# Fitting a helical minibinder to a DUF5085 protein

A surface that mixes nonpolar and charged side chains asks two things of a binder: it must cover the greasy patches, and it must offer a partner to any polar group it takes out of water. This site on the DUF5085 domain-containing protein from Schleiferilactobacillus perolens posed that problem, with valine, isoleucine, arginine and aspartate side chains sharing a set of strands bordered by loops.

Target sequence: MKEMISMAPTIQEQPLYMQYLISTQHTASPDEWATGLNELQEVIVDKEFYQVAPVVVKMARLSDDRFQFIYYVPISLPLTGNSQFSEQFHYVDKLAVDHALVLRQANNTASYRDAIKILEEYANQNGYTLSGDYYMVVTEIYDTYVLDIFAKLESGWHA

Starting 65-residue minibinder: MKKYQNILNYAEQQKDPPDYLELLIIFITVALEAMEETEDEEELESLEELYEEALEMKEEYEEEQ

A model of the two together, with the target as the first chain:
Amino acid sequence: MKEMISMAPTIQEQPLYMQYLISTQHTASPDEWATGLNELQEVIVDKEFYQVAPVVVKMARLSDDRFQFIYYVPISLPLTGNSQFSEQFHYVDKLAVDHALVLRQANNTASYRDAIKILEEYANQNGYTLSGDYYMVVTEIYDTYVLDIFAKLESGWHA
Amino acid sequence: MKKYQNILNYAEQQKDPPDYLELLIIFITVALEAMEETEDEEELESLEELYEEALEMKEEYEEEQ
Repeated sequence: MKEMISMAPTIQEQPLYMQYLISTQHTASPDEWATGLNELQEVIVDKEFYQVAPVVVKMARLSDDRFQFIYYVPISLPLTGNSQFSEQFHYVDKLAVDHALVLRQANNTASYRDAIKILEEYANQNGYTLSGDYYMVVTEIYDTYVLDIFAKLESGWHA
Repeated sequence: MKKYQNILNYAEQQKDPPDYLELLIIFITVALEAMEETEDEEELESLEELYEEALEMKEEYEEEQ
């Protein structure tokens, strides 16, 4: 059994499953990742949805200073009918990341980028292959965030 | 539905819920200390409720060990 080096005592292998999600996306700089959270909160109130789990943010780099962020908020009931109920918002039935490494960070700033580097170093040291997809679970308490960063593992090796 | 129920729902989904709850309780405590001089009584009550529920949930998991 390989011993994990204590770079981050909270790294563990864990899946991420959510269902009945409202999604929106934004392109922004890495430091502006929180912008879409306000829009999701507004639509939750406006449409009287009930959020049942934290927001998940999927991240993709487009260039050095531009990221695409896809925001997902799990709601209590599925939406039947049209999966796109406006130009901004889509309904997604399921978000499933079957194999991932998760690193937890308690902060409300850009430290998610450091978490990604830590996860990449951990994966290299311990023989994991990352797919390149990253998901951030955003737990908002009062005026700050606890961030769980999931790095998806390459699924082709389990076939 | 309580303001922070979504957080408690997520905590139950973790591979090791007591470990997550320990971190969460620390963070709630920091938030409560930051609110020491605030007049937002509704948010204070919500955070205190979350704190108590997180402690209770963590204790229940630990008793099963």

All structures and effects on binding described here were computed rather than measured, and they may be mistaken. Each design was made from the best one so far, called the current lead, and compared with it.

In the starting model, the binder's first helix lay against target Gln51 through Pro54 and nearby strands. Its second helix reached target Arg104 and Val146, and its third met target Tyr142.

## The first helix and its neighbors

I7L/L24P gave a far poorer predicted binder than the starting design. Binder Ile7 had rested on target Thr139, while binder Leu24 had only grazed target Ile141. The new design could not be placed reliably on the target. Proline lacks a backbone amide hydrogen and may have disrupted the second helix, although its effect was not separated from that of I7L.

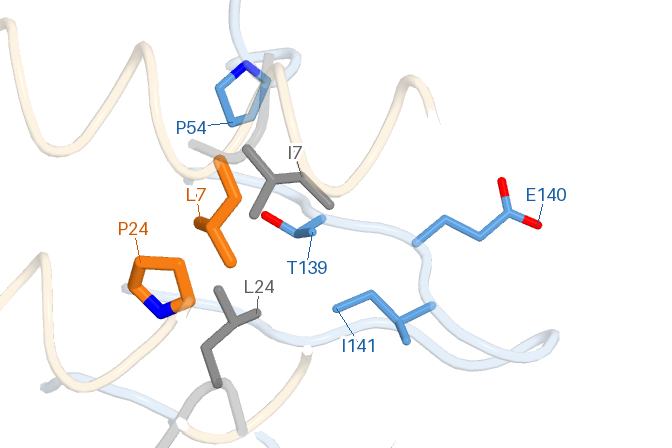
I7L/L24P is shown near target Thr139 and Ile141, with old side chains in gray, new ones in orange and target residues in blue. In every panel, a dashed line is a polar contact in that particular model; the description keeps to bonds found in a majority of the models.

Y4F/A31S was strongly disfavored by the calculation. Tyr4, in the binder's opening loop, had leaned on target Ile141 and hydrogen-bonded to the backbone of target Tyr142. The binder shifted, and Phe4 kept no lasting contact. Neither did Ser31, which replaced a marginally involved alanine in the second helix. Losing the tyrosine hydroxyl plausibly released the loop, but the serine may have contributed.

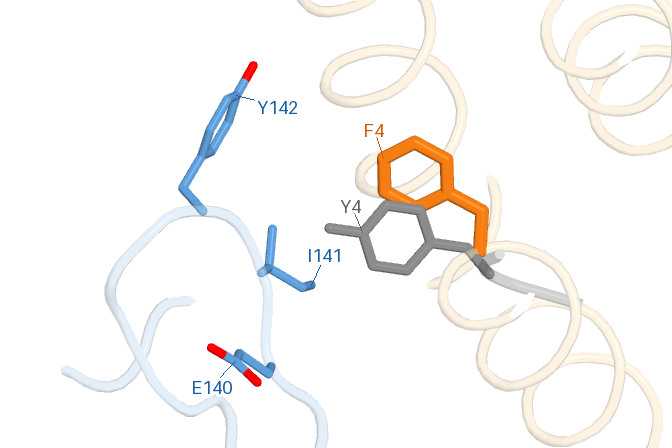
Y4F is shown beside target Glu140, Ile141 and Tyr142.

With Y10L/Q13S/F27N, predicted affinity was much lower. Binder Tyr10 had sat among target Met18, Pro54, Val137 and Asp148, hydrogen-bonding to the aspartate. Binder Phe27 had covered target Ala106 and Val146, whereas binder Gln13 had been peripheral. No dependable binding mode emerged, perhaps because aromatic surface was stripped from the first and second helices at once.

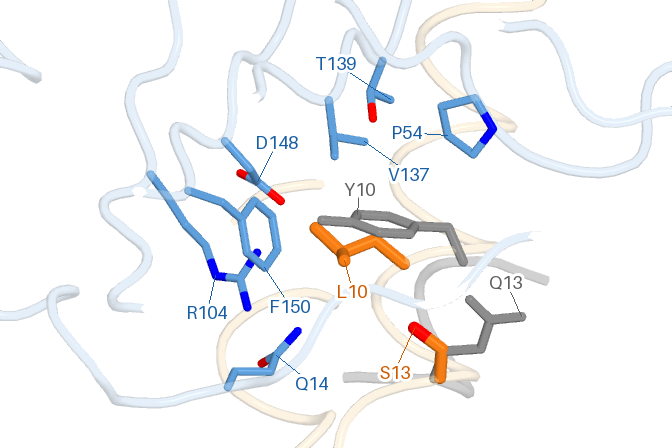
Y10L/Q13S is overlaid on the earlier pose near target Pro54, Val137 and Asp148.

N6W/E43R ranked far worse. Binder Trp6 kept the asparagine's contacts with target Gln51, Val52 and Ala53, reached Pro54 and bonded to the Gln51 backbone. In the third helix, Arg43 stayed against target Tyr142 and added a salt bridge to Asp143. However, the binder moved, and its Tyr4 and Lys15 lost their hydrogen bonds to the target. Those losses may have outweighed the local gains.

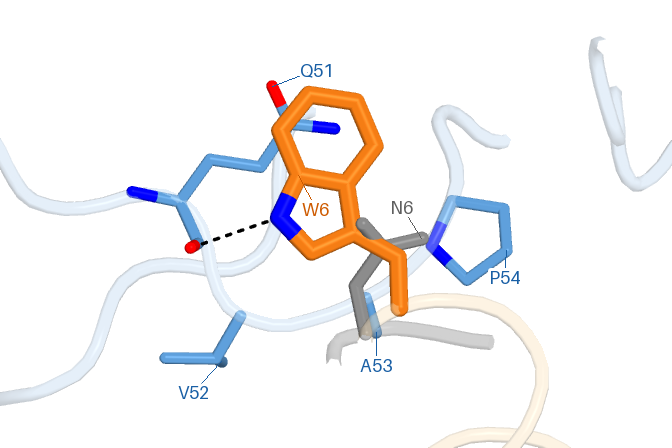
N6W is shown against target Gln51, Val52, Ala53 and Pro54.

The N6T/Y10I/A31L design was a much poorer predicted binder. Its placement was too uncertain to assign contacts. Isoleucine could not reproduce the bond from binder Tyr10 to target Asp148, and both threonine and isoleucine branch close to the backbone, which can be awkward in a helix. Either feature, or the added bulk at binder position 31, could have mattered.

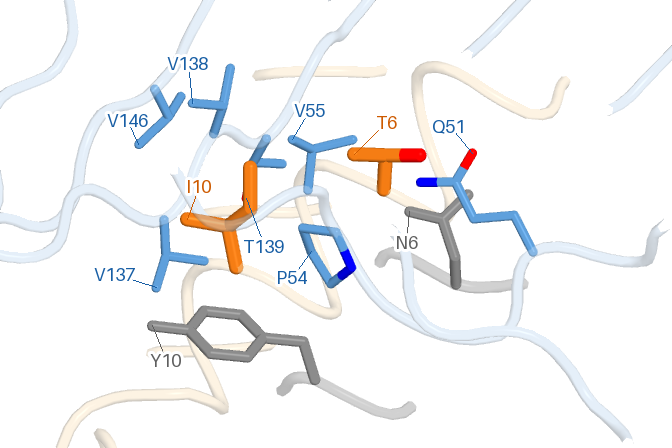
N6T/Y10I is superimposed on the earlier pose beside target Gln51, Pro54 and Val137.

N6P/Q14L/E22D ranked better and replaced the start as the current lead. Binder Pro6 retained the contacts with target Gln51, Val52 and Ala53. The binder's Gln14 had hydrogen-bonded to the target's Gln14 and Arg104, which Leu14 merely brushed, and binder position 22 had no stable contact before or after. Elsewhere, binder Tyr20 and Leu24 settled onto target Thr139 and Ile141, respectively, while binder Tyr10 left target Met18. Proline is often tolerated near the start of a helix and may have stiffened this one, but no change was tested alone.

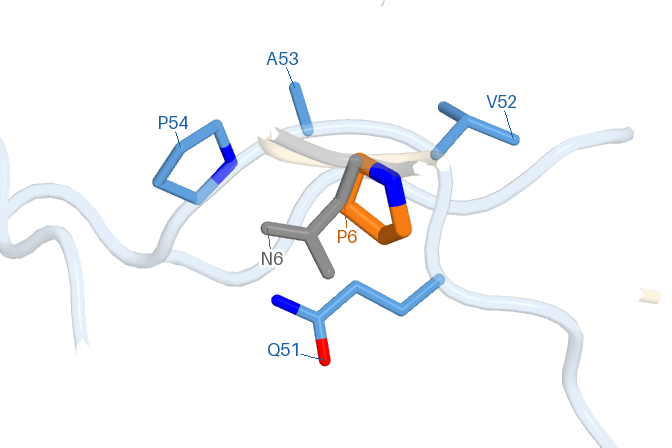
N6P is shown alongside target Gln51 through Pro54.

## The connecting loop and the strands

P17K/I26T raised predicted affinity, and both changes were carried forward. In the loop after the binder's first helix, Lys17 lightly touched target Gln14 and Pro15, where proline had made no lasting contact. In the second helix, Thr26 met target Val146, whereas isoleucine had only skimmed target Ile5. The binder repositioned, giving up some backbone hydrogen bonds to target Gln14. In exchange, its Pro18 reached target Gln12, its Asp19 paired with target Arg104, and its Tyr10 regained target Met18. The benefit may have come from this broader reseating.

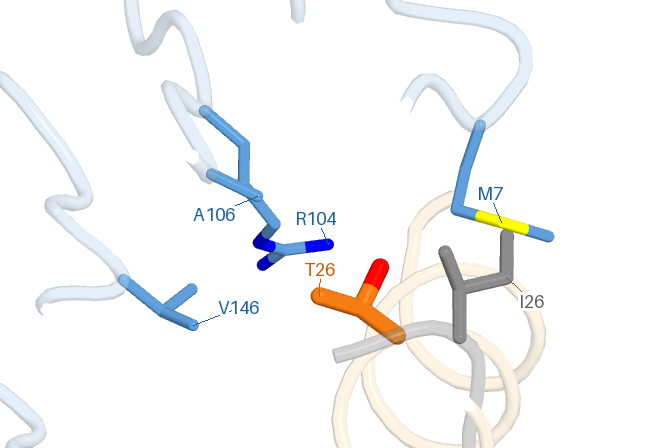
I26T is shown near target Arg104, Ala106 and Val146, with the old binder overlaid on the new pose.

Y10W/D19E ranked far worse than the current lead. The model found no convincing arrangement for the complex. Tryptophan may have been too bulky for the tyrosine's place beside target Asp148. Glutamate kept the charge of binder Asp19, but its extra length could have disturbed the pairing with target Arg104.

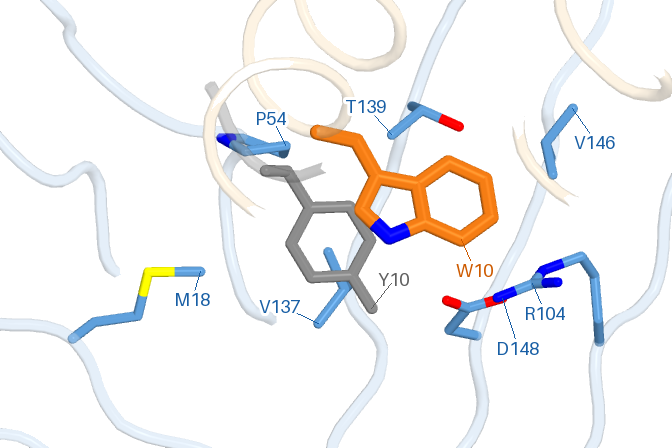
Y10W is laid onto the earlier pose among target Met18, Pro54, Val137 and Asp148.

For Y4W/L23F/A31R, predicted affinity was sharply lower. Binder Trp4 touched target Ile141 and Tyr142 but lacked the tyrosine's hydrogen bond. Binder Phe23 kept contact with target Arg104 and added Val146, while binder Arg31 formed a salt bridge to target Asp143. The pose changed, breaking the salt bridge between binder Asp19 and target Arg104. The larger side chains seemed to gain their contacts at the expense of the overall fit.

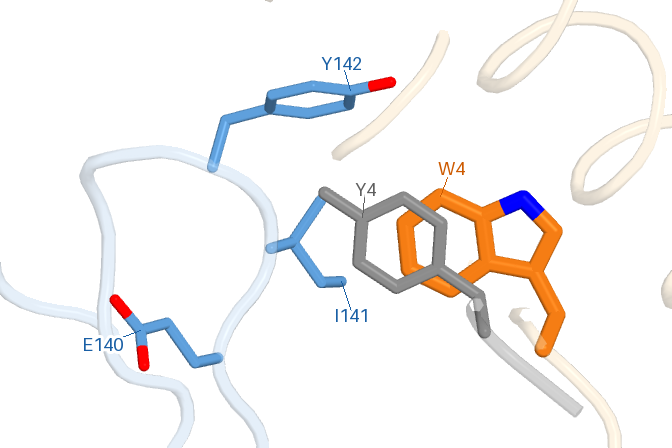
Y4W is shown next to target Glu140, Ile141 and Tyr142.

I7V/D19T produced a better predicted binder, which became the current lead. Binder Val7 rested on target Thr139, as isoleucine had. Binder Thr19 gave up the salt bridge to target Arg104 but hydrogen-bonded to both target Gln14 and Arg104, through its side chain and its backbone, while fitting against Gln12 and Gln14. Binder Pro18 also gained contact with target Gln14, and binder Phe27 with target Val146. The richer polar network was a likely explanation, though Val7 may have helped.

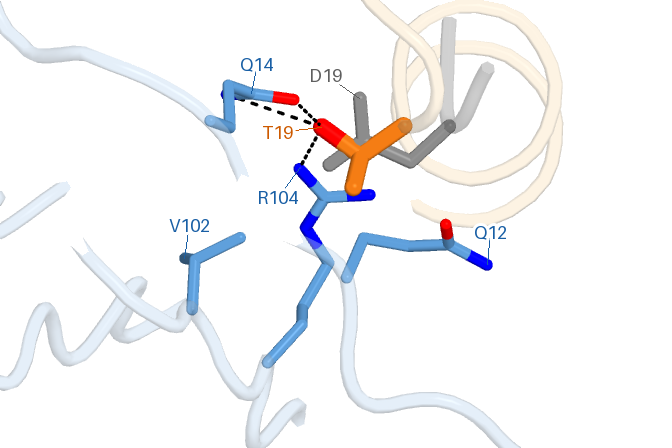
D19T is shown among target Gln12, Gln14, Val102 and Arg104.

M1P/K17Q left predicted affinity about the same and was not adopted. Binder Pro1 lost the methionine's faint contact with target Gln51 and Val52. Binder Gln17 lay against target Gln14 and Pro15 just as Lys17 did in the current lead, suggesting that the positive charge mattered little.

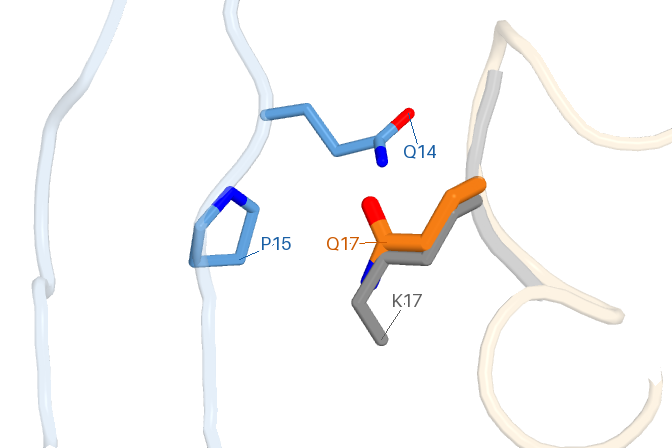
K17Q is shown beside target Gln14 and Pro15.

## The second helix and the rim

D22E/F27W was heavily disfavored by the calculation. In the current lead, binder Asp22 formed a salt bridge with target Arg104, but the longer Glu22 hardly touched that residue. Binder Trp27 kept the phenylalanine's contacts with target Thr139 and Ile141 and lost Val146. Both changes preserved chemical class, so side-chain length or shape probably mattered at one or both positions.

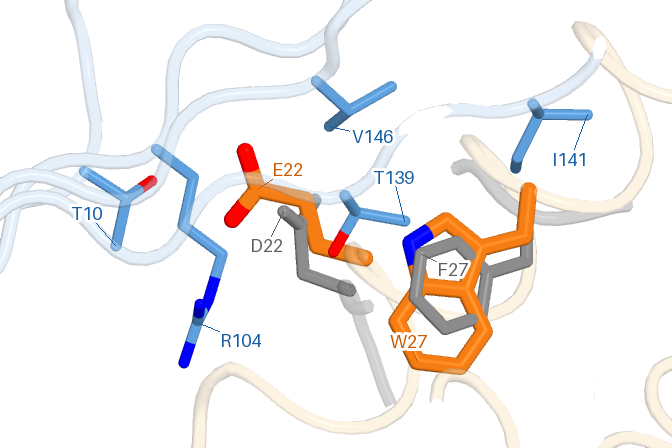
D22E/F27W is shown with target Arg104, Thr139, Ile141 and Val146.

Y4E/Q13M made a far poorer predicted binder. No reliable pose remained. Glutamate removed the ring that binder Tyr4 had laid on target Ile141 and offered a charge to that nonpolar surface. This seemed more likely to be costly than replacing binder Gln13, which had only skirted target Tyr17 and Met18.

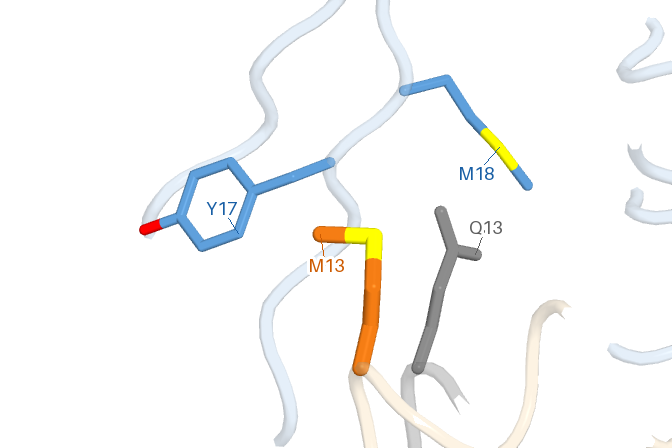
Q13M is overlaid on the earlier pose beside target Tyr17 and Met18.

Q13M/E37K ranked about level with the current lead, which was retained. Binder Met13 made fuller contact with target Met18. In the second helix, Glu37 had placed a like charge near target Asp143, whereas Lys37 formed a salt bridge with it and touched Tyr142. These contacts did not explain the lack of improvement. Tolerance of Q13M here did, however, point to Y4E as the main liability in the preceding design.

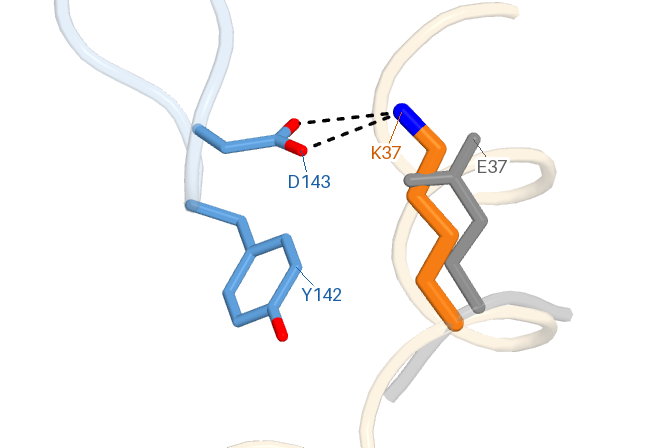
E37K is shown near target Tyr142 and Asp143.

## Around target Arg104 and Asp148

With P18S/L23K, the design ranked much worse. Binder Ser18 lost the proline's contacts with target Gln12 and Gln14. Binder Leu23 had lain against target Arg104, but Lys23 went to target Met7 and Gln105 as the binder shifted and other loop contacts fell away. A more flexible loop, repulsion between lysine and arginine, or both could account for the result.

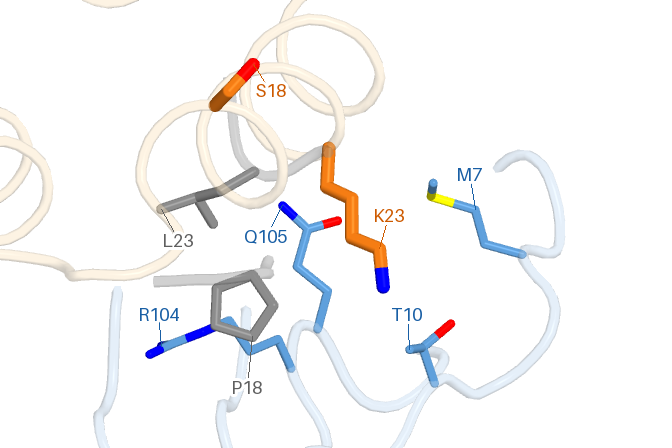
P18S/L23K is shown near target Met7, Arg104 and Gln105, with the old binder laid onto the new pose.

Y4I/Y10V/E43G lowered predicted affinity greatly. The binder could not be positioned with confidence. Replacing its tyrosines removed the groups that had bonded to the target's Tyr142 backbone and to Asp148. Glycine also removed a side chain that had touched target Tyr142 and may have loosened the third helix, so the cause could not be narrowed to one change.

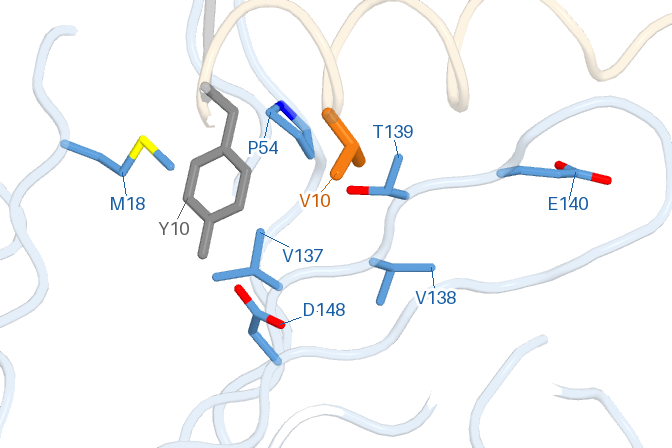
Y10V is superimposed on the earlier pose near target Met18, Pro54, Val137 and Asp148.

L14F/T19V was disfavored by the calculation. Binder Phe14 remained marginal at the interface, like the leucine before it. Binder Val19 still touched target Gln14 but lost the hydrogen bonds to it and to Arg104, and binder Pro18 came away from target Gln12 and Gln14. Valine resembles threonine in shape but has no hydroxyl, so the result supported a role for that group without isolating it.

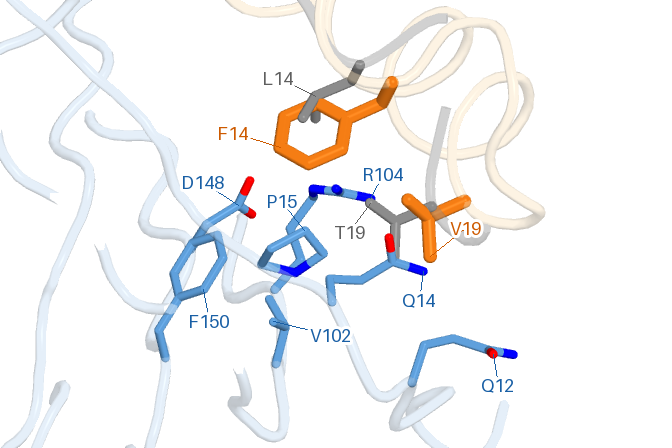
L14F/T19V is shown with target Gln12, Gln14, Arg104 and Phe150.

Y10L/L14E/T38S yielded a much poorer predicted binder. Its position on the target was unresolved. Leucine lacked the ring and hydroxyl of binder Tyr10, and binder Glu14 may have brought an unwelcome negative charge toward target Asp148. Any cost of trimming binder Thr38, which had touched target Tyr142, could not be separated out.

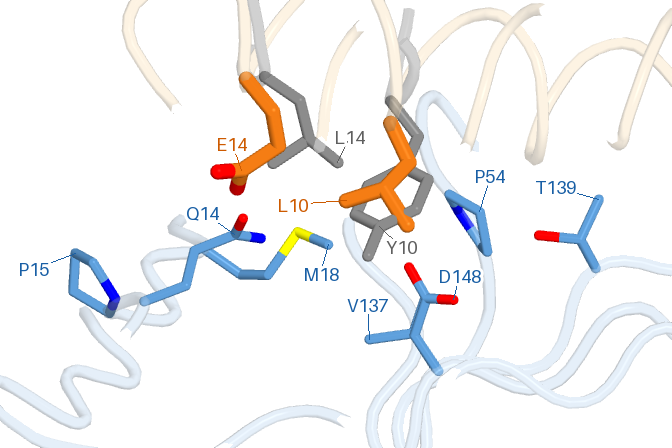
Y10L/L14E is overlaid on the earlier pose near target Gln14, Met18, Pro54 and Asp148.

## The whole interface

The best design overall came from the I7V/D19T step and carried N6P/I7V/Q14L/P17K/D19T/E22D/I26T. It ranked far better than the start, and its interface was modelled with confidence.

Final sequence: MKKYQPVLNYAEQLKDKPTYLDLLITFITVALEAMEETEDEEELESLEELYEEALEMKEEYEEEQ

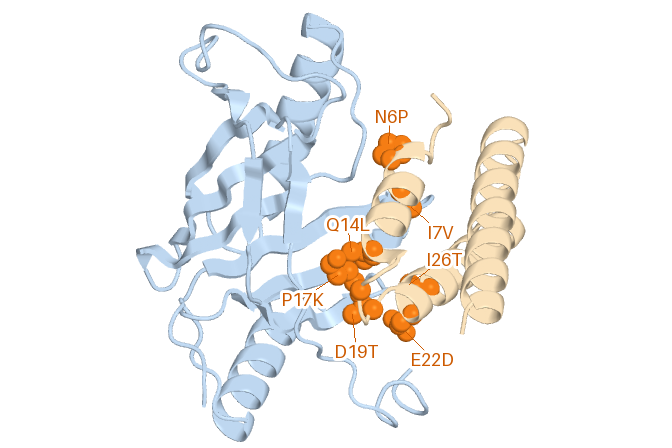
The final complex is shown with the target in pale blue, the binder in pale orange and side chains that differ from the start as orange spheres.

The predictions favored tyrosine at binder positions 4 and 10, each combining nonpolar contact with a hydrogen bond, to the target's Tyr142 backbone and to Asp148, respectively. Every design that replaced either ranked far worse, even with another aromatic residue, although all carried other changes too. Between them, compact Pro6 and Val7 suited the target's Gln51 loop and Thr139.

Around target Gln12, Gln14 and Arg104, the favored binder offered a rigid Pro18, a small hydrogen-bonding Thr19, a short acidic Asp22 and a nonpolar Leu23. Its Thr26, Phe27 and Val30 together covered the strand surface at target Thr139, Ile141 and Val146.

The calculations argued against tryptophan at the positions tried, proline within the second helix, positive charge beside target Arg104 and loss of the hydroxyls at binder positions 4, 10 and 19. No design that added a salt bridge to target Asp143 ranked better. What the predictions favored was a pair of tyrosine anchors and modestly sized side chains that fitted the strands while giving target Gln14 and Arg104 polar partners.